# Design review of a nanobody against FlbD

The target was the flagellar protein FlbD from Actinomycetes.

Target sequence: MITVTRLDSTRFAVNPDLIERIQESPDTTLHMVDGHVYVVREDMDAVIALVVDYRARVLGAAQALTSHAPAARTEV

Starting nanobody, numbered sequentially along the chain: QVQLQESGGGLVQAGGSLRLSCAASGSDFSKYVMGWYRQAPGKQRELVAVILRAATEYADSVKGRFTISRDNAKNTVYLQMDSLRPEDTAVYYCNANPASNPDINYWGQGTQVTVSS

Backbone model:
Amino acid sequence: MITVTRLDSTRFAVNPDLIERIQESPDTTLHMVDGHVYVVREDMDAVIALVVDYRARVLGAAQALTSHAPAARTEV
Amino acid sequence: QVQLQESGGGLVQAGGSLRLSCAASGSDFSKYVMGWYRQAPGKQRELVAVILRAATEYADSVKGRFTISRDNAKNTVYLQMDSLRPEDTAVYYCNANPASNPDINYWGQGTQVTVSS
Repeated sequence: MITVTRLDSTRFAVNPDLIERIQESPDTTLHMVDGHVYVVREDMDAVIALVVDYRARVLGAAQALTSHAPAARTEV
Repeated sequence: QVQLQESGGGLVQAGGSLRLSCAASGSDFSKYVMGWYRQAPGKQRELVAVILRAATEYADSVKGRFTISRDNAKNTVYLQMDSLRPEDTAVYYCNANPASNPDINYWGQGTQVTVSS
């Protein structure tokens, strides 16, 4: 999930796997696979960076579980 | 110093029209969400309309009657109010909010709009 901001300052989480495309004309819109369109305050590059950061965090967390868990596994 | 100055309020009969203006100074407002809020006596301040670059959002009670617009060359935001109703009577405030930080809000002093029946 990534967190984005509506024009009215309220925030919401969106599943980045369900974003079909991001368009900037001139305001940023998230076009969802189900046909919903959300206008957000973040520019297109900022939304892309949030998606990249989300993916990096997921990968890093998965690698940490396989790399550091030996101490936890000795308790089995 | 960020300053917001509203103008265009007044007394109007129901069904009439008014155009509010908000002159902004003291920053580059191209990356701000600009907006209009209103507060009737004894009520909380409520959102009326907001605009970023071209995208807008409106309170349901004003959709189809009010139009927000901006002129970036003049640093001015407008609220065209048509088909006014007595329920629209309130003090109208201009708001400027950096798009990158929703916790920072600048407010004007307000302009009174009174709609007589």

All structures and outcomes here were computed rather than measured, with the effect of each swap inferred from the predicted interface.

Mutant 1. Arg53Tyr changed a CDR2 residue that lay against the target's Pro26 and Asp27, hydrogen-bonding to Pro26's backbone and, through its own backbone, to Asp27. Given this swap, the mutant was expected to bind about as well as the starting design, which remained the current lead. Tyrosine kept the packing and the Asp27 bond. The bond to Pro26 and two contacts elsewhere were lost, suggesting that these were dispensable.

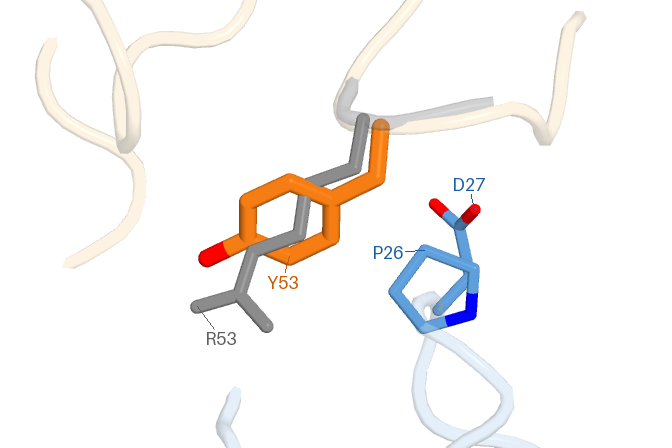
Arg53Tyr beside the target's Pro26 and Asp27, with the old side chain in gray, the new one in orange and target residues in blue. Throughout, dashed lines are the polar contacts of just the one model drawn; the text counts only contacts that most of the models share.

Mutant 2. Asn97Asp and Pro102Asp both fell in CDR3, where Asn97 hydrogen-bonded to the target's Ser9 and Arg41, and Pro102 rested on Ser9. For this pair, predicted binding was lower, and neither swap was kept. The model could not place the mutant reliably. Aspartate cannot donate hydrogen bonds as asparagine does, which may have mattered, but either swap could have been responsible.

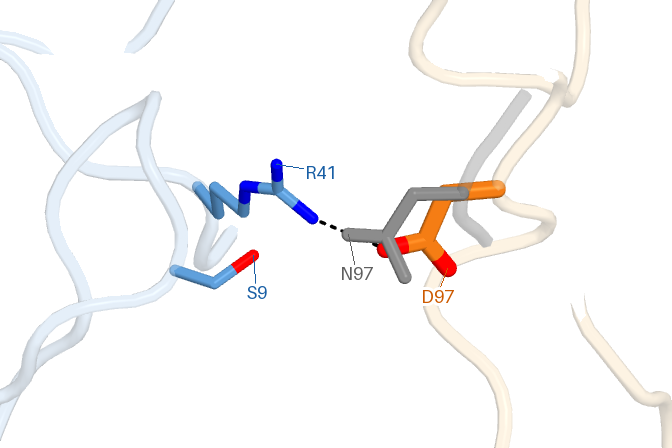
Asn97Asp with the target's Ser9 and Arg41.

Mutant 3. Pro102Ser replaced the proline resting on the target's Ser9, while Asn105Gln lengthened a CDR3 residue with no lasting target contact. Taken together, the swaps appeared neutral for predicted binding, and the current lead stood. Ser102 only grazed Ser9 and Arg41, and Gln105 stayed clear of the target, so the proline's packing seemed to contribute little.

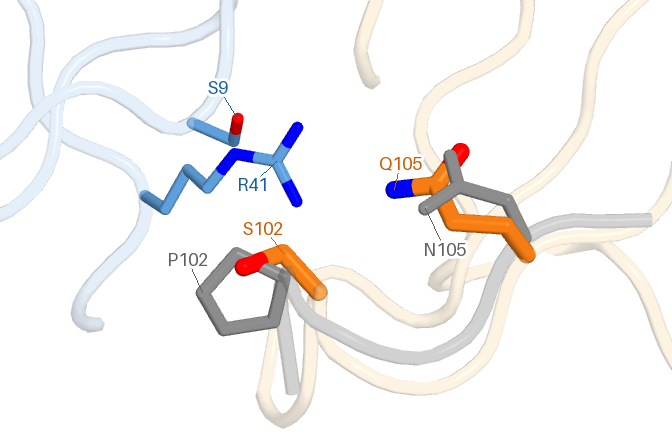
Pro102Ser and Asn105Gln with the target's Ser9 and Arg41.

Mutant 4. Asn105Asp put a negative charge on that same noncontacting CDR3 position. With it, the mutant was expected to fall short of the current lead in binding, and it was set aside. Asp105 found no steady partner either, while the binder's Leu47 and Ala55 lost their packing on the target's Asp8 and Val39. Local contacts did not explain the result.

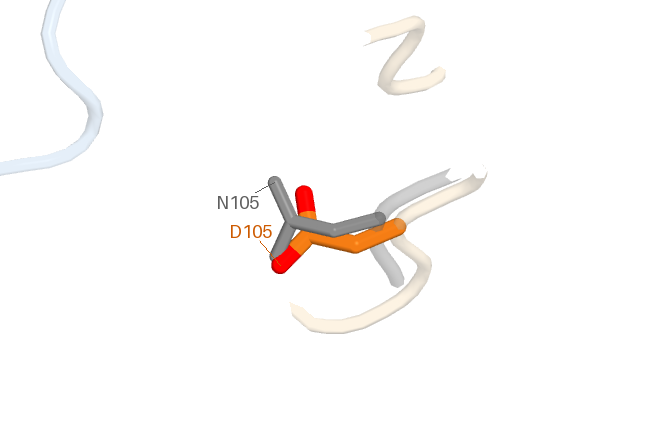
Asn105Asp, with no target residue near enough to be drawn.

Mutant 5. Leu52Phe enlarged a CDR2 side chain that packed against the target's Leu7 and Asp27. Here predicted binding was higher, and the mutant became the current lead. Phe52 kept Leu7 and exchanged Asp27 for Arg41, while framework Leu47 came away from the target's Asp8. An aromatic ring probably suited the site because it can lie against both a leucine and an arginine's long, flat-tipped side chain.

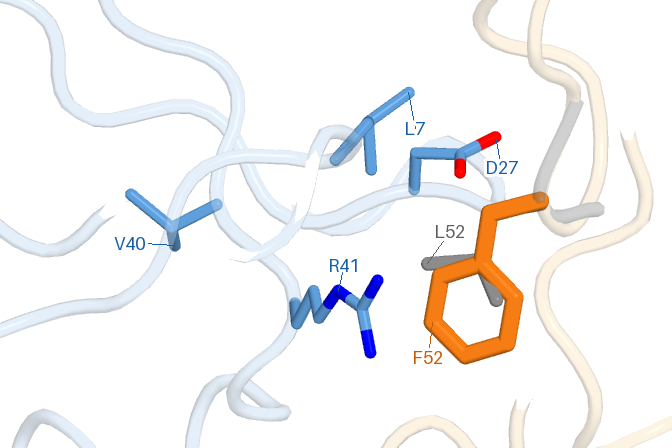
Leu52Phe among the target's Leu7, Asp27, Val40 and Arg41.

Mutant 6. Ala99Glu and Pro102Ala altered two CDR3 residues: Ala99, whose backbone hydrogen-bonded to the target's Arg41 in the current lead, and Pro102, which sat on Ser9. In combination they appeared to disfavor binding strongly in the model, and were dropped. Glu99 merely brushed Arg41, forming no salt bridge, and Ala102 made only faint contact with Ser9 and Arg41. Since serine had been tolerated at 102, the lost backbone bond was the likelier cause.

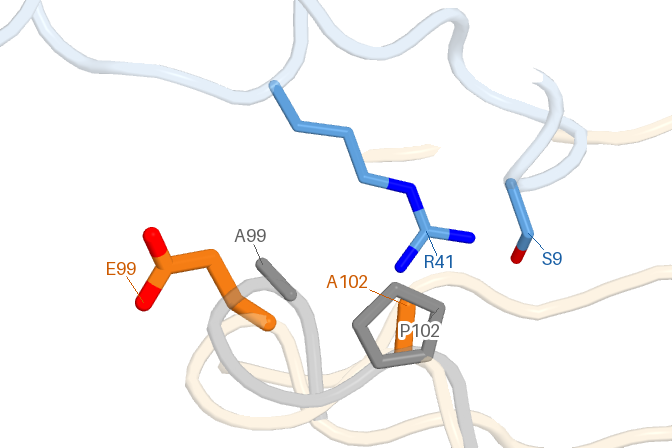
Pro102Ala and Ala99Glu with the target's Ser9 and Arg41.

Mutant 7. Phe52Leu removed the ring lying on the target's Leu7 and Arg41, and Thr56Ile changed a CDR2 residue that scarcely reached Leu7. Given both swaps, binding was expected to fall far short of the current lead, which was retained. Leu52 returned to Leu7 and Asp27, the binder's Leu47 regained Asp8, and Ile56 remained marginal. Losing the ring's contact with Arg41 plausibly hurt, though Ile56 may have added to the cost.

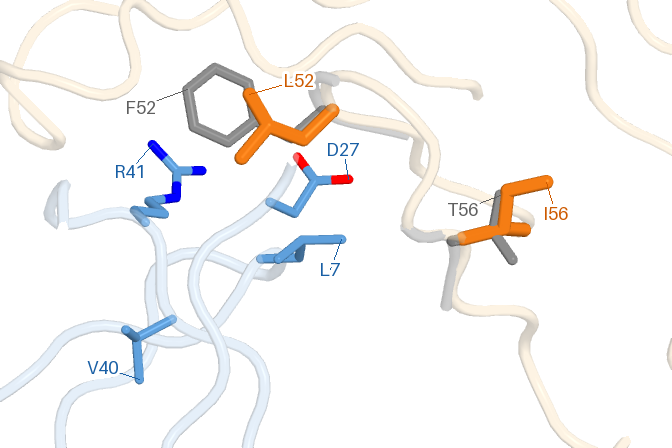
Phe52Leu and Thr56Ile near the target's Leu7, Asp27, Val40 and Arg41.

Mutant 8. Phe52Val put a small, branched side chain in place of the ring between the target's Leu7 and Arg41. For this swap, predicted binding was much lower, and Phe52 stayed. No dependable binding pose emerged. Valine was probably too short to span the site, so hydrophobic character alone seemed insufficient.

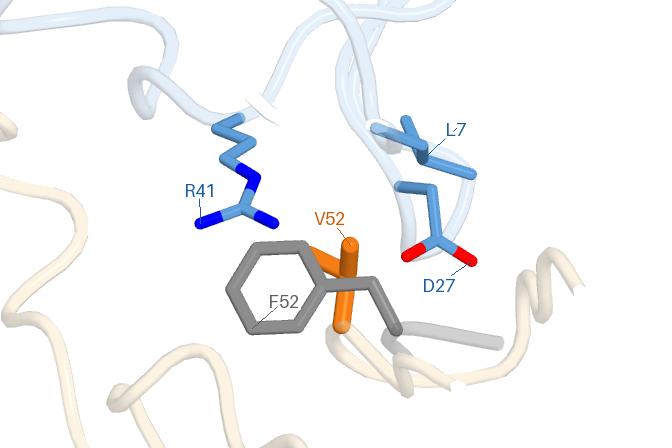
Phe52Val with the target's Leu7, Asp27 and Arg41.

Mutant 9. Ala99Tyr added bulk where the CDR3 backbone bonded to the target's Arg41. Taken on its own, the swap appeared to disfavor binding in the prediction, and it was not kept. Tyr99 lost the bond and only skimmed Arg41. As with glutamate, the replacement may have shifted the backbone away from its partner.

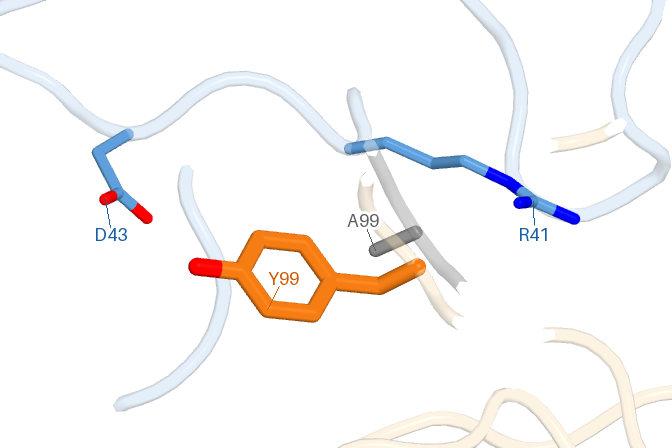
Ala99Tyr beside the target's Arg41 and Asp43.

Mutant 10. Arg53Lys kept a positive charge on the residue against the target's Pro26 and Asp27, and Ala99Gly removed the methyl group from the residue bonded to Arg41. This mutant was expected to bind less well than the current lead and went no further. Lys53 lost the bond to Pro26 but kept the other contacts and gained a salt bridge to the target's Asp43. Gly99 hardly met Arg41. With smaller and larger residues both losing that bond, alanine may have favored a particular loop shape.

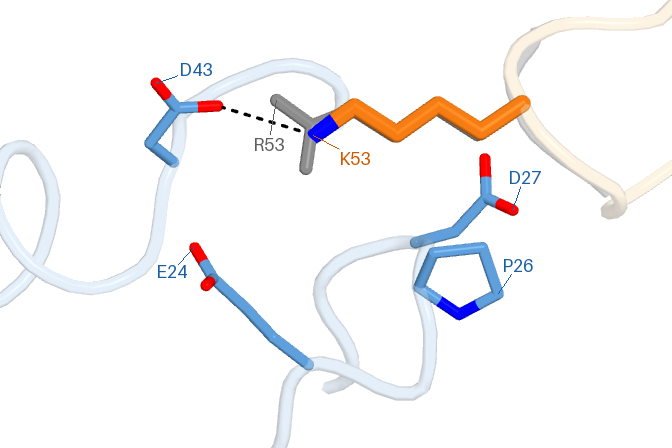
Arg53Lys with the target's Glu24, Pro26, Asp27 and Asp43.

Mutant 11. Val50Ile and Ala55Asn enlarged two CDR2 residues. Val50 touched the target's Leu7, and Ala55 both packed on Asp27 and bonded to it through its backbone. For the pair, predicted binding was far lower, leaving the current lead unchanged. The model gave no trustworthy pose. Crowding at either close contact was plausible, but the two effects could not be separated.

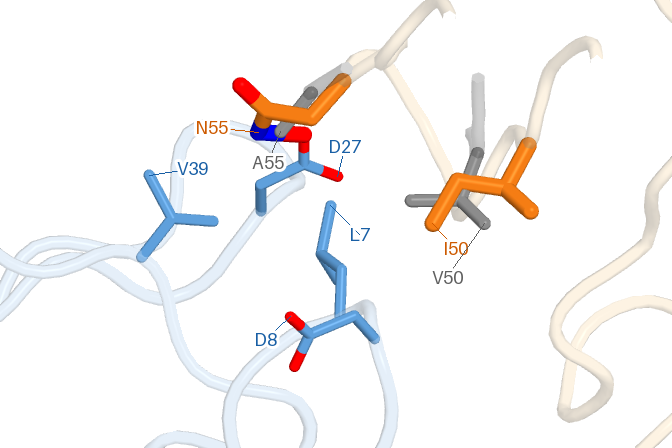
Ala55Asn and Val50Ile near the target's Leu7, Asp8, Asp27 and Val39.

Mutant 12. Asn97Gln and Ala99Glu changed two CDR3 residues that hydrogen-bonded to the target's Arg41, the second through its backbone. Together they appeared strongly unfavorable for predicted binding, and both were discarded. Gln97 still bonded to Arg41, whereas Glu99 lost its bond and sat near the target's Asp43. The lost bond and repulsion between the two acids could explain the drop, although Gln97 was never tested alone.

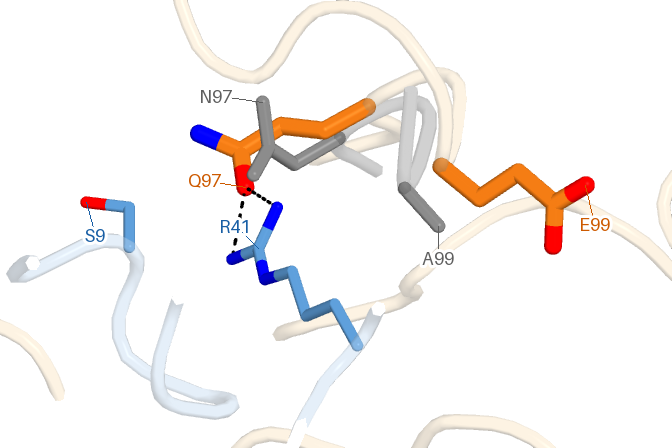
Asn97Gln and Ala99Glu with the target's Ser9 and Arg41.

Mutant 13. Arg53Lys, at the contact with the target's Pro26 and Asp27, was paired with Pro98Leu, at a CDR3 residue whose backbone bonded to Arg41. Given these swaps, the mutant was expected to surpass the current lead in binding, and it took over with both. Lys53 kept the packing and the Asp27 bond, without the Pro26 bond or a salt bridge, and Leu98 kept the Arg41 bond. No new contact explained the gain. Its contrast with mutant 10 did suggest that Gly99 had been the liability there.

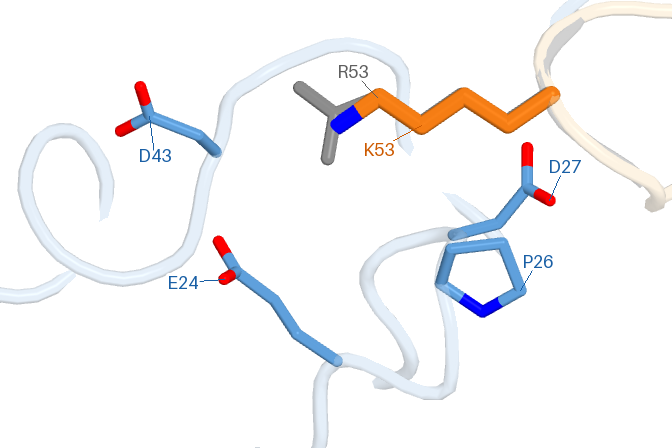
Arg53Lys among the target's Glu24, Pro26, Asp27 and Asp43.

Mutant 14. Ala55Arg placed a long, charged side chain on the residue against the target's Asp27, and Leu98Ile moved the side-chain branch closer to the backbone that bonded to Arg41. For these swaps, computed binding was much lower, so neither was adopted. The pose was too uncertain to assign contacts. Arginine may have lacked room despite the nearby acid, or isoleucine may have strained CDR3.

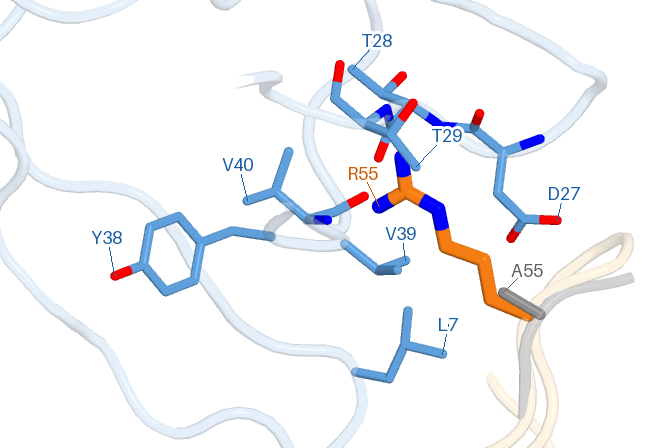
Ala55Arg, laid onto the earlier design's pose, near the target's Leu7, Asp27, Thr28, Thr29, Tyr38, Val39 and Val40.

Mutant 15. Ala55Leu enlarged the same alanine against the target's Asp27, while Glu57Thr replaced a CDR2 residue that packed on Leu7 and lay near the like-charged Asp8. Jointly, they appeared to weaken predicted binding sharply, and the current lead held. No reliable pose was found. Polar, charged and hydrophobic replacements for Ala55 had now fared alike, which suggested a size limit, though each had come with a second swap.

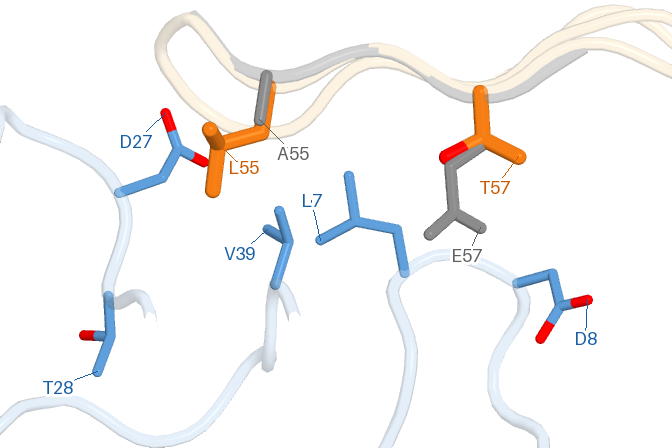
Ala55Leu and Glu57Thr, laid onto the earlier design's pose, with the target's Leu7, Asp8, Asp27, Thr28 and Val39.

Mutant 16. Phe52Ile replaced the ring on the target's Leu7 and Arg41, and Pro102Gly replaced the proline on Ser9. The resulting mutant was expected to bind far less well than the current lead, and was dropped. Its placement on the target was uncertain. Isoleucine, like valine, branches next to the backbone and may have filled the site poorly, while glycine could also have loosened CDR3.

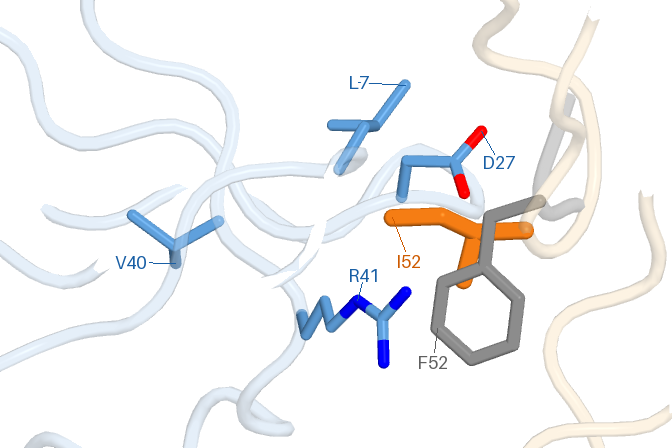
Phe52Ile with the target's Leu7, Asp27, Val40 and Arg41.

Mutant 17. Pro102Arg put a long side chain on the residue touching the target's Ser9, alongside Asn105Gln at the position without a steady contact. For this pair, predicted binding was higher, and the mutant became the current lead with both swaps. Arg102 hydrogen-bonded to Ser9's backbone and packed along Ser9 and Arg11 in a target strand, despite sharing Arg11's charge. Gln105 still had no steady partner and had been part of a neutral pair in mutant 3, so arginine's reach was the likelier source of the gain.

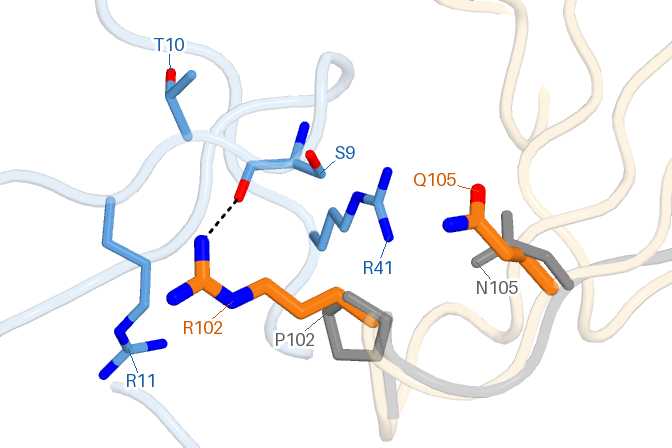
Pro102Arg and Asn105Gln with the target's Ser9, Thr10, Arg11 and Arg41.

Mutant 18. Val33Trp greatly enlarged the CDR1 residue that packed against the target's Arg41. By itself, it appeared to disfavor binding heavily in the model, and Val33 was retained. No credible pose was obtained. Tryptophan probably could not fit where the binder's Phe52 and Asn97 already closed around Arg41.

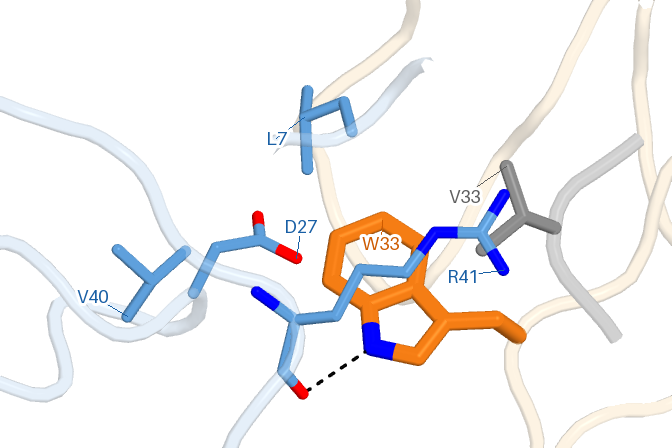
Val33Trp near the target's Leu7, Asp27, Val40 and Arg41.

The best design overall was mutant 17, carrying Leu52Phe, Arg53Lys, Pro98Leu, Pro102Arg and Asn105Gln. Its interface was modelled with confidence, and it was predicted to bind far better than the start.

Final sequence: QVQLQESGGGLVQAGGSLRLSCAASGSDFSKYVMGWYRQAPGKQRELVAVIFKAATEYADSVKGRFTISRDNAKNTVYLQMDSLRPEDTAVYYCNANLASNRDIQYWGQGTQVTVSS

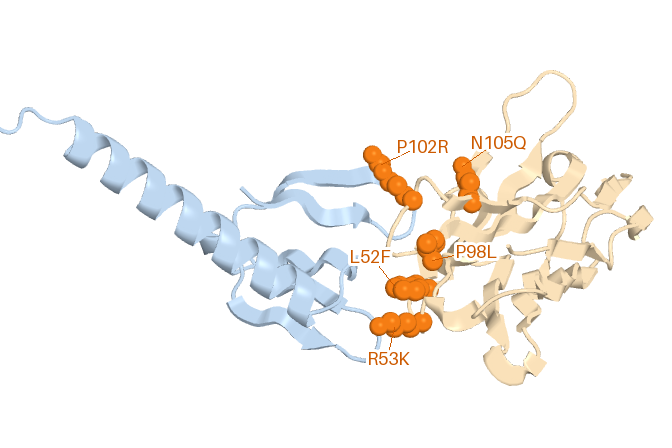
The whole final complex, with the target in pale blue, the binder in pale orange and side chains that differ from the start as orange spheres.

The predictions favored a binder that gathered around the target's Leu7 and Arg41. The clearest preference was for phenylalanine at binder position 52, spanning both. Compact Val33 and hydrogen-bonding Asn97 also met Arg41, while Val50 and Glu57 covered Leu7. The target's Pro26 and Asp27 were held by packing and backbone bonds from binder positions 53 to 55, where 53 accepted arginine, tyrosine or lysine and 55 seemed to need a small residue. Along the target's Ser9 and Arg11, the predictions favored the reach and hydrogen bonding of arginine at 102. Leu98 and Ala99 belonged to the best design, although their backbone bonds to Arg41 were not among its final contacts.

The predictions argued against short or beta-branched residues at 52, tryptophan at 33, replacing Ala99 and, on evidence from paired swaps only, enlarging Ala55. Every mutant that added an acid to CDR3 also had lower predicted binding, even with the target's Arg41 nearby.